# Fitting a helical minibinder to an NTF2-like protein

A proline on one of the target's helices offers its nonpolar ring to the binder, among alanines, a tyrosine and the leucines and methionines of nearby strands. The target is a nuclear transport factor 2 (NTF2) family protein from Gammaproteobacteria, and the binder is a 90-residue miniprotein that meets it mainly through its fourth helix.

Target sequence: MSCDTPAPLRRALASTSVPGDPLMTNIDEQGVRATLQLYLDGAREGDVDKVRRSFHPQARMSGFLQGQSLVGGPEPYYEAVTNAPPPAKSGEPYQAEITHLAVAERVASATLVESSYLGMHFTTFFHLLKIGGNWQIISKTFMHHQ

Starting binder: NKKKFKKKVKKLIKKLRKFLKGPEGKNLSKSELVKFLVRNVKKLLKEAEDVPDPSPPPSDDDDDDVAFVFRVLFILLIQLFFYLEARFEQ

A model of the two together, with the target as the first chain:
């Protein structure tokens, strides 16, 4: 083995990372965007079922709201969506943009910038997993800009 | 226990929502409504072991009281339920 080990070089060449099929990469980016769009539609409309479906059941949600650190899961957000009137009814020009999206096979990260969500402005970092062909938010880390 | 406390919070939220949609709630000024909401949240937080008062300062000049109330209620619900979750996950 020590004298004659060209196998690591051969395996490295055989396992050389080649960018994924552009069609498969496009499909996965569309999947991540579809999950984030489901999240945004639910948030805008006050449809907690859409919001909940965008998250993994064991997802975490943490961040800063009015300067207060909040660490936990998304259940508090589900309760707020369920029980508070939504942005669609406030008359405010709520806007959201995905400013960064990266897919690495079955994991992804995305950055969402929101303006005028009930008059509030946020930057949110998402991490997502592809499980059983579906993209699900596993982590939401948000910053309320005061 | 946390299931009992969570039911209390949901009942309070329903009560506040009905109040906000009713004639009395629609006639309150922004500052009066914020005081009312903060008072109710403060009572609930006190039952959960004397947390500091989270009240925001009132805004004097908001001609869209409904939009402001939506924001205050959303913030309160988020903060309440995160507090509830942190309280009962330890």
């Amino acid at each position: 083995m020590s004298c004659d080990t060209p196998a690591p070089l051969r395996r490295a060449l055989a396992s050389t990372s080649v960018p994924g099929d552009p069609l498969m990469t496009n499909i996965d980016e569309q999947g991540v965007r579809a999950t984030l769009q489901l999240y945004l539609d639910g948030a805008r409309e006050g449809d907690v079922d859409k919001v909940r479906r965008s998250f993994h059941p064991q997802a975490r949600m943490s961040g800063f709201l009015q300067g207060q650190s909040l660490v936990g899961g998304p259940e508090p957000y589900y309760e707020a969506v369920t029980n508070a009137p939504p942005p669609a009814k406030s008359g405010e020009p709520y806007q959201a943009e995905i400013t960064h999206l990266a897919v690495a096979e079955r994991v992804a990260s995305a950055t969402l910038v929101e303006s005028s969500y009930l008059g509030m402005h946020f930057t949110t970092f998402f991490h997502l997993l592809k499980i059983g062909g579906n993209w699900q938010i596993i982590s939401k880390t948000f910053m309320h800009h005061q | 226990n946390k299931k009992k406390f969570k039911k209390k919070v949901k009942k309070l939220i329903k009560k506040l929502r009905k109040f906000l949609k009713g004639p009395e709630g629609k006639n309150l000024s922004k500052s009066e409504l914020v005081k009312f909401l903060v008072r109710n949240v403060k009572k609930l937080l006190k039952e959960a072991e004397d947390v500091p008062d989270p009240s925001p300062p009132p805004s004097d000049d908001d001609d869209d009281d409904v939009a402001f109330v939506f924001r205050v209620l959303f913030i309160l619900l988020i903060q309440l339920f995160f507090y509830l979750e942190a309280r009962f996950e330890q």

All structures and binding effects here come from a computational model, not from measurement. Each candidate is made from, and compared with, the best design so far, called the template. Replacements are always in the binder.

## 1. E85->Q

With E85->Q in helix 4, predicted affinity increases. The glutamate hydrogen-bonds to the backbone of target G73 and rests against target P76. Glutamine does both and adds a hydrogen bond to target E75. A neutral amide probably suits this acidic neighbour better than another negative charge. This candidate becomes the template.

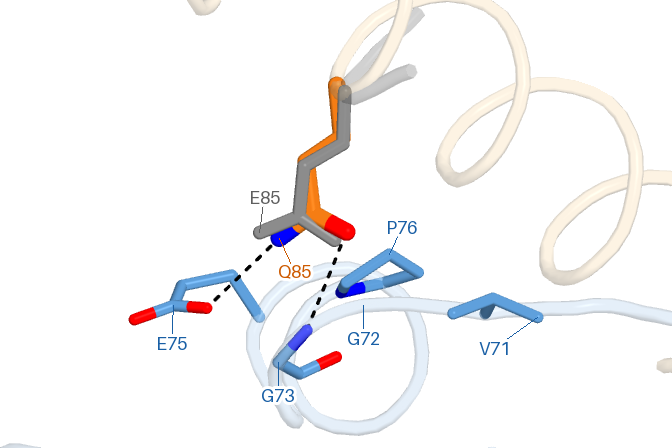
E85->Q beside target G73, E75 and P76, with the old side chain gray, the new one orange and the target blue. Here and below, any dashes link polar atoms that lie close in one sampled model; some don't hold up in repeat predictions, and the text doesn't count them.

## 2. F82->V

F82->V in helix 4 ranks far lower. The phenylalanine lies across target L70, V71 and P76, whereas with valine the model cannot place the binder reliably. A short, branched side chain presumably cannot span this patch between strand and helix.

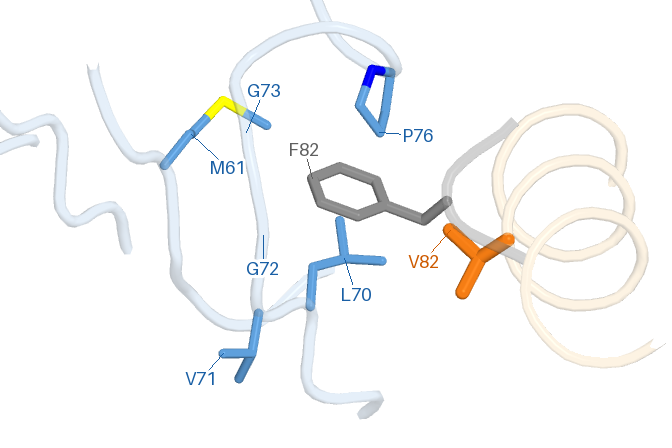
F82->V among target M61, L70, V71 and P76.

## 3. V38->T + I75->R

Combining V38->T in helix 3 with I75->R in helix 4 makes binding much less likely, by the model. In the template, V38 touches target N83 and I75 meets target L65, Q66 and M120; the candidate has no dependable pose. Putting a charge against leucine and methionine may be costly, though the threonine could also contribute.

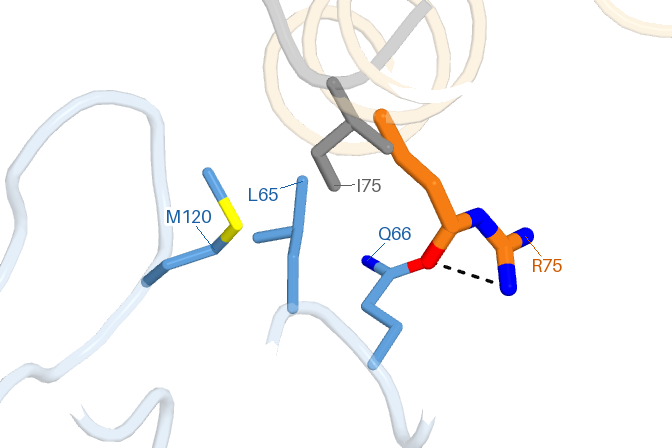
I75->R near target L65, Q66 and M120.

## 4. V38->I + Q85->I

V38->I + Q85->I is far inferior by the score. The binder's placement becomes uncertain, so it is unclear whether I38 still reaches target N83. Isoleucine at 85 cannot make glutamine's side-chain hydrogen bonds to target G73 and E75, a plausible cause that this pair does not isolate.

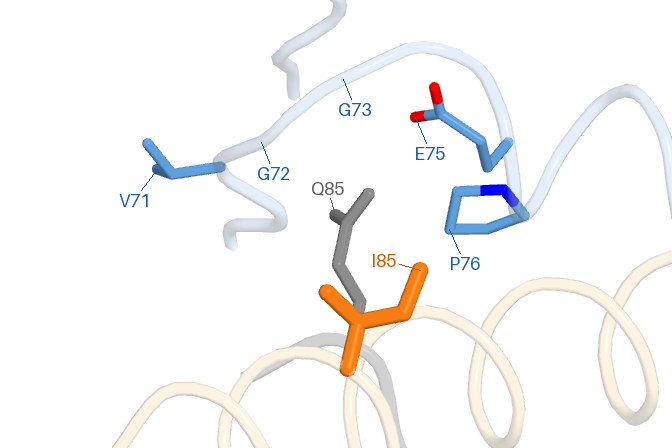
Q85->I laid onto the template's pose, beside target G73, E75 and P76.

## 5. A67->P + F81->W

After A67->P + F81->W, both in helix 4, the modelled interaction gets weaker. Proline keeps alanine's contact with target E92, and tryptophan keeps phenylalanine's with target P76 and E79 while also reaching E75. Proline's tendency to disrupt helices, or the larger ring's bulk, might outweigh the added contact.

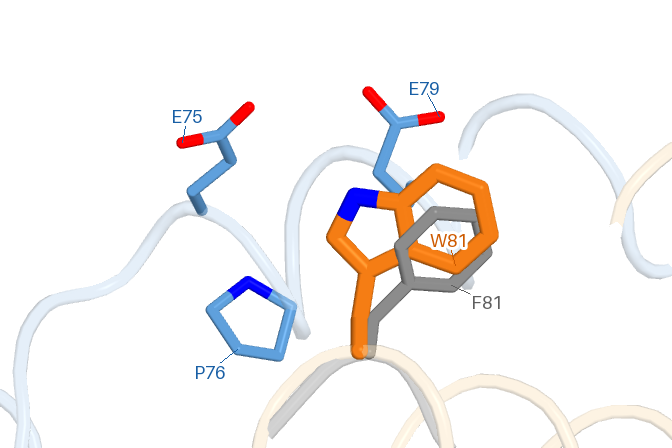
F81->W against target E75, P76 and E79.

## 6. L45->I + Q79->E

L45->I in helix 3 together with Q79->E in helix 4 ranks higher. Isoleucine sits on target P85 as leucine does. Binder Q79 hydrogen-bonds to target Q68, while the glutamate only grazes target L65, Q66 and Q68. Elsewhere, binder D64 no longer lies near the like-charged target E92, which may help, but the contacts offer no clear explanation. Both replacements are carried forward.

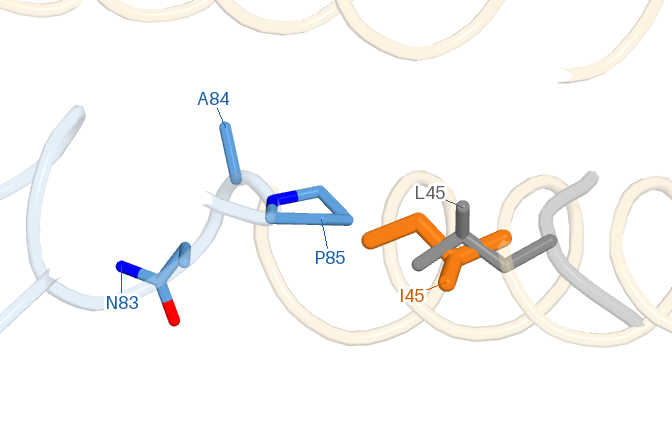
L45->I near target N83, A84 and P85.

## 7. N1->M + I78->L

N1->M + I78->L is superior by the score. Binder position 1, in a loop, makes no lasting target contact in either form. In helix 4, I78 touches target L65, Y77 and A80, and leucine extends that reach to L70 and P76. Branching farther from the backbone probably fits this hydrophobic surface better, although the leucine is not tested alone. Both join the template.

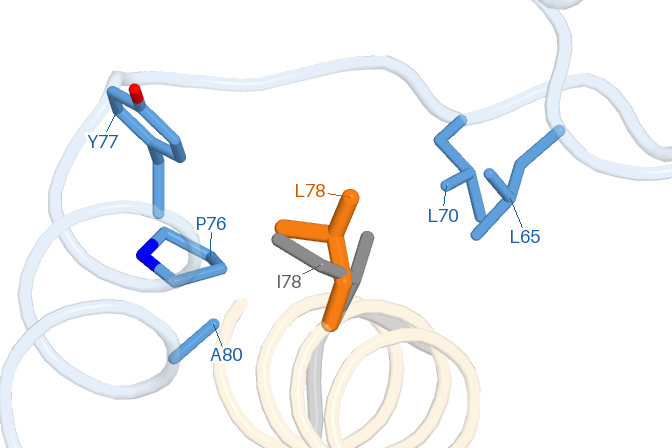
I78->L among target L65, L70, P76, Y77 and A80.

## 8. F74->Y + I75->H

With F74->Y + I75->H in helix 4, predicted affinity decreases sharply. Binder F74 nestles among target Y77, A80, A84, Y117, L118 and M120, with I75 alongside on target L65, Q66 and M120. The candidate yields no trustworthy pose. Both replacements bring polar groups to a largely nonpolar surface, where they may lack hydrogen-bond partners.

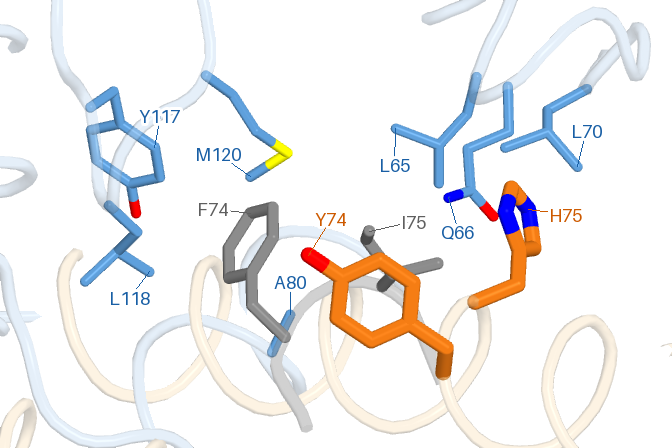
F74->Y + I75->H laid onto the template's pose, near target L65, Y117, L118 and M120.

## 9. L77->I

L77->I in helix 4 leaves the design much less likely to bind, by the model. Leucine lies against target A80, N83 and A84; isoleucine keeps these and adds target E79. The contacts do not explain the drop, though branching next to the backbone may fit this helical position poorly.

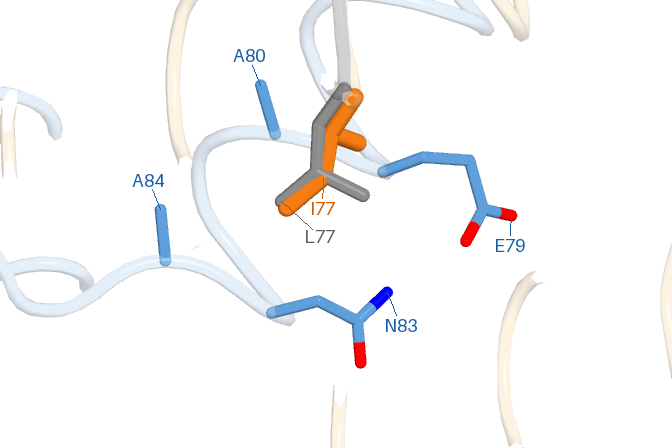
L77->I beside target E79, A80, N83 and A84.

## 10. E79->R + F82->Y

The helix 4 pair E79->R + F82->Y ranks much lower. Where binder E79 only brushes target Q68, arginine hydrogen-bonds to Q66 and Q68. Tyrosine trades phenylalanine's packing on target M61 for a hydrogen bond to its backbone. Meanwhile binder L78 loses target L65, and binder E89 comes near the like-charged target E75. The new bonds apparently do not repay the disturbance.

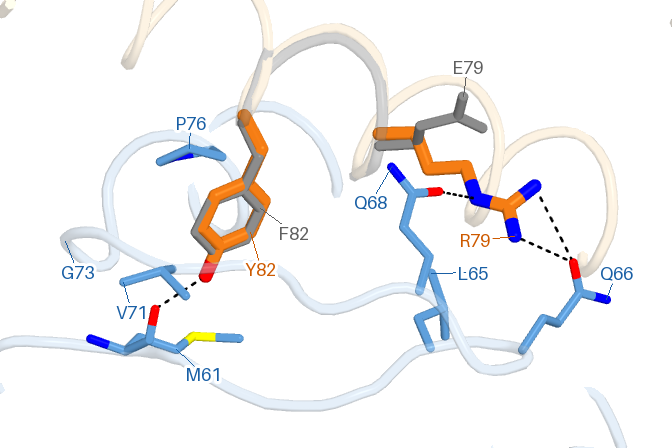
E79->R + F82->Y with target M61, Q66, Q68 and P76.

## 11. L77->W

L77->W makes the modelled interaction far weaker. Tryptophan touches target A80, N83 and A84 just as leucine does, and binder F70 and L73 gain contacts, but binder V38 loses its hold on target N83. The large ring may crowd the place where helices 3 and 4 meet the target.

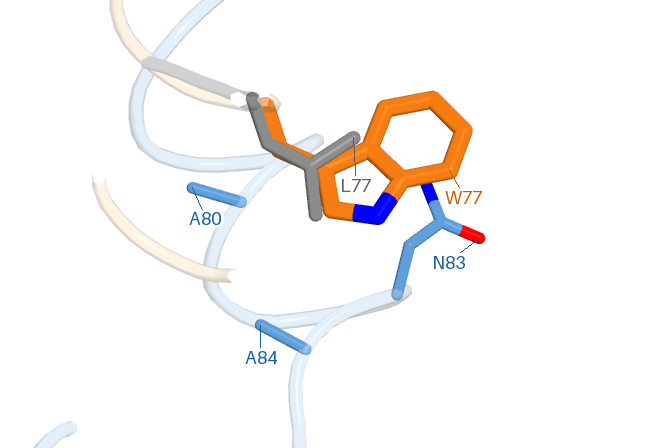
L77->W against target A80, N83 and A84.

## 12. F70->D + R71->K

F70->D + R71->K, in helix 4, is greatly inferior by the score. Phenylalanine covers target P85, K89 and S90, while aspartate reaches only P85. Lysine preserves arginine's packing on target L118 and M120. A carboxylate beside a nonpolar proline ring could be the problem, but the two effects are not separated here.

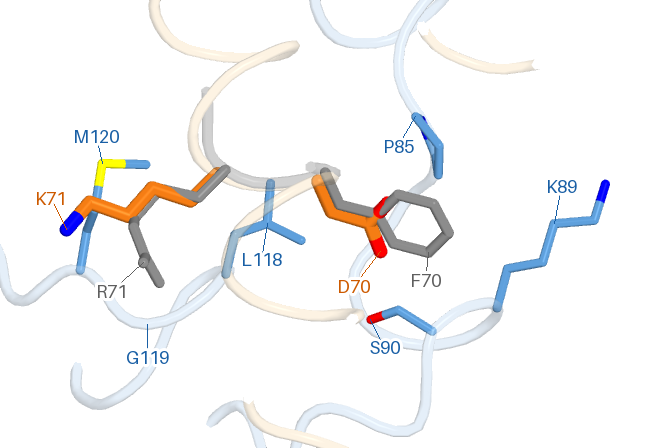
F70->D + R71->K near target P85, K89, S90, L118 and M120.

## 13. F74->Y + I75->Q

F74->Y + I75->Q ranks far below the template. The original side chains cover the patch around target L118 and M120; with the new pair, the model finds no convincing arrangement. As in candidate 8, added polarity is a likely cause. Both candidates contain the tyrosine, so its share remains unresolved.

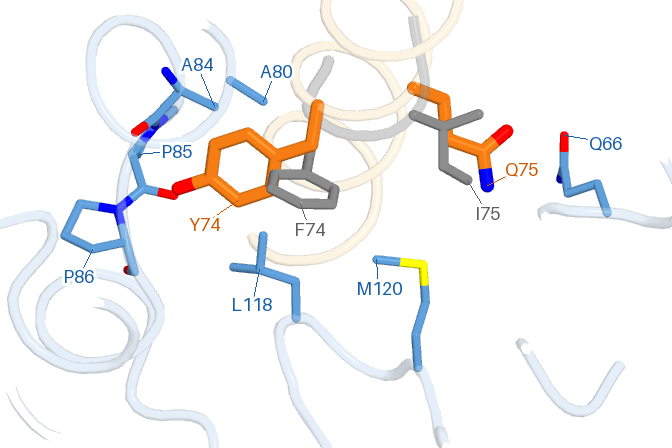
F74->Y + I75->Q laid onto the template's pose, near target Q66, A80, L118 and M120.

## 14. V38->E + L77->M

For V38->E + L77->M, predicted affinity decreases steeply. In helix 3, valine's contact with target N83 gives way to a glutamate close to target E79, where repulsion is expected. In helix 4, methionine retains target A80 and N83 but loses A84. Either change could account for the result.

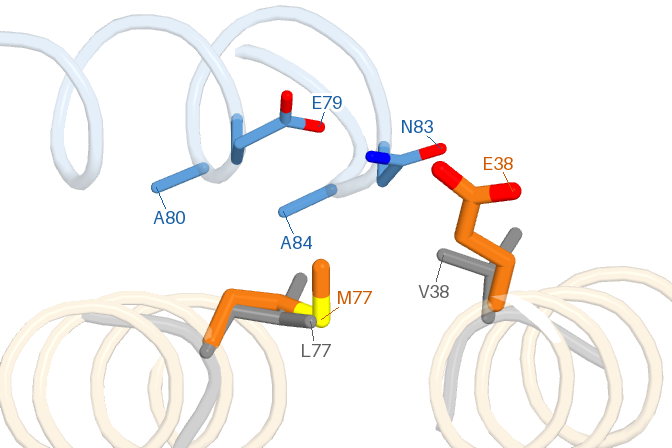
V38->E + L77->M beside target E79, A80, N83 and A84.

## 15. K42->S

With K42->S in helix 3, the modelled interaction gets much weaker. Lysine merely skims target N83, and serine has no persistent target contact. So small a difference does not explain the loss; serine's lower helix propensity is one possible cause.

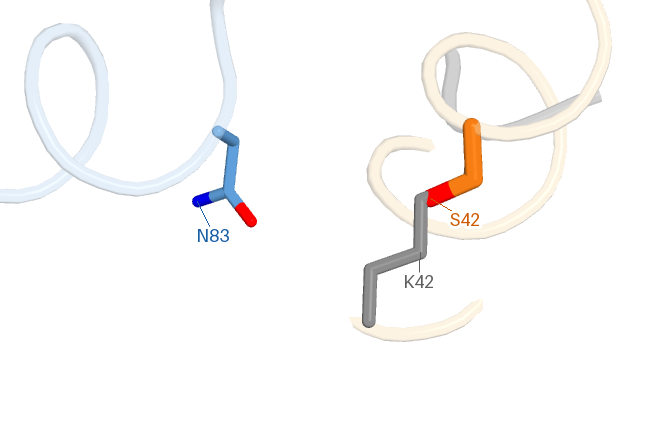
K42->S near target N83.

## 16. V34->S + F70->A

V34->S + F70->A is more likely to bind, by the model. Binder position 34, in helix 3, has no stable target contact before or after. Alanine at 70 keeps target P85 and gives up K89 and S90, while binder V66 picks up target S90. Alanine favors helices and may let helix 4 settle better. The ring appears dispensable, which suggests that its loss alone does not explain candidate 12. Both replacements enter the template.

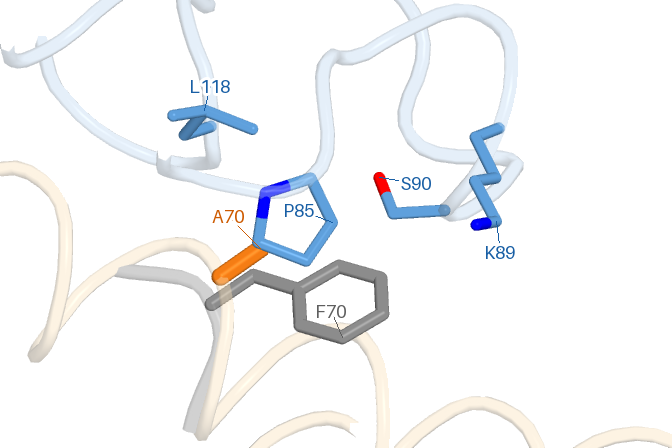
F70->A with target P85, K89, S90 and L118.

## 17. E79->K

E79->K in helix 4 is inferior by the score. The glutamate makes only glancing contact with target L65, Q68 and L70, whereas lysine lies against L65 and Q68 and hydrogen-bonds to Q66. These gains do not explain the decline, though binder D64 again approaches target E92. Together with candidate 10, this hints that positive charge suits the position poorly.

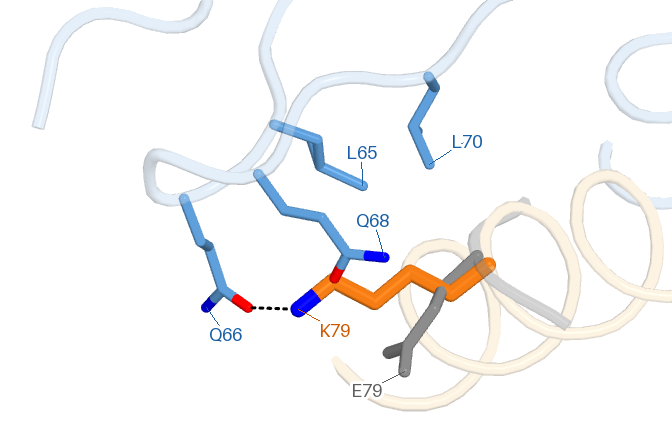
E79->K among target L65, Q66, Q68 and L70.

## 18. A67->R + R71->K

A67->R + R71->K, in helix 4, leaves predicted affinity essentially unchanged. Alanine simply touches target E92; arginine forms a salt bridge with it, hydrogen-bonds to the backbone of target G91 and rests on S90. At 71, lysine keeps target M120 but loses L118. Gain and loss may cancel, or both may matter little. The template stays.

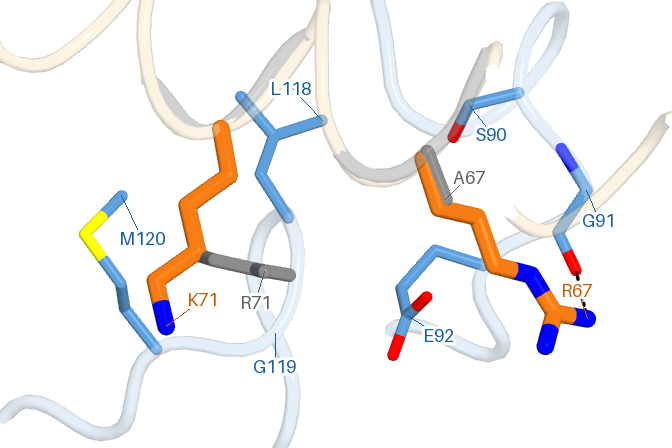
A67->R + R71->K near target S90, G91, E92, L118 and M120.

## What this target wants

The best design is candidate 16, which ranks far higher than the start and carries N1->M + V34->S + L45->I + F70->A + I78->L + Q79->E + E85->Q.

Final binder: MKKKFKKKVKKLIKKLRKFLKGPEGKNLSKSELSKFLVRNVKKLIKEAEDVPDPSPPPSDDDDDDVAFVARVLFILLLELFFYLQARFEQ

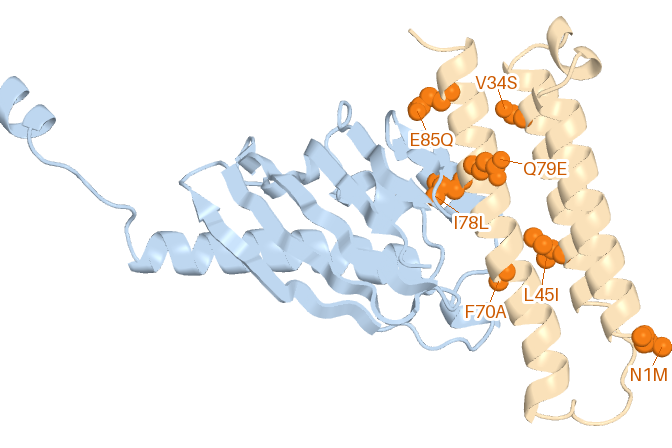
The final complex, with the target pale blue, the binder pale orange and side chains that differ from the start as orange spheres.

The predictions favor a closely fitted hydrophobic face on helix 4. Binder F74 sits by target Y77, Y117 and L118, with I75 on target M120. Leucines at 77 and 78 flank target A80, and phenylalanines at 81 and 82 meet target P76. Around this core, the preferred binder has a neutral amide at 85 for the backbone of target G73, a small nonpolar residue at 70, and glutamate rather than a positive charge at 79. Helix 3 contributes V38 on target N83 and I45 on target P85, and keeps K42 despite its minimal contact.

The predictions argue against polar groups at the binder's 74 and 75 pair, valine at 82, and reshaping the leucine at 77. On weaker evidence from paired replacements, they also disfavor acids at 38 and 70 and a nonpolar residue at 85. Extra contacts and hydrogen bonds alone are a poor guide to predicted affinity at this site.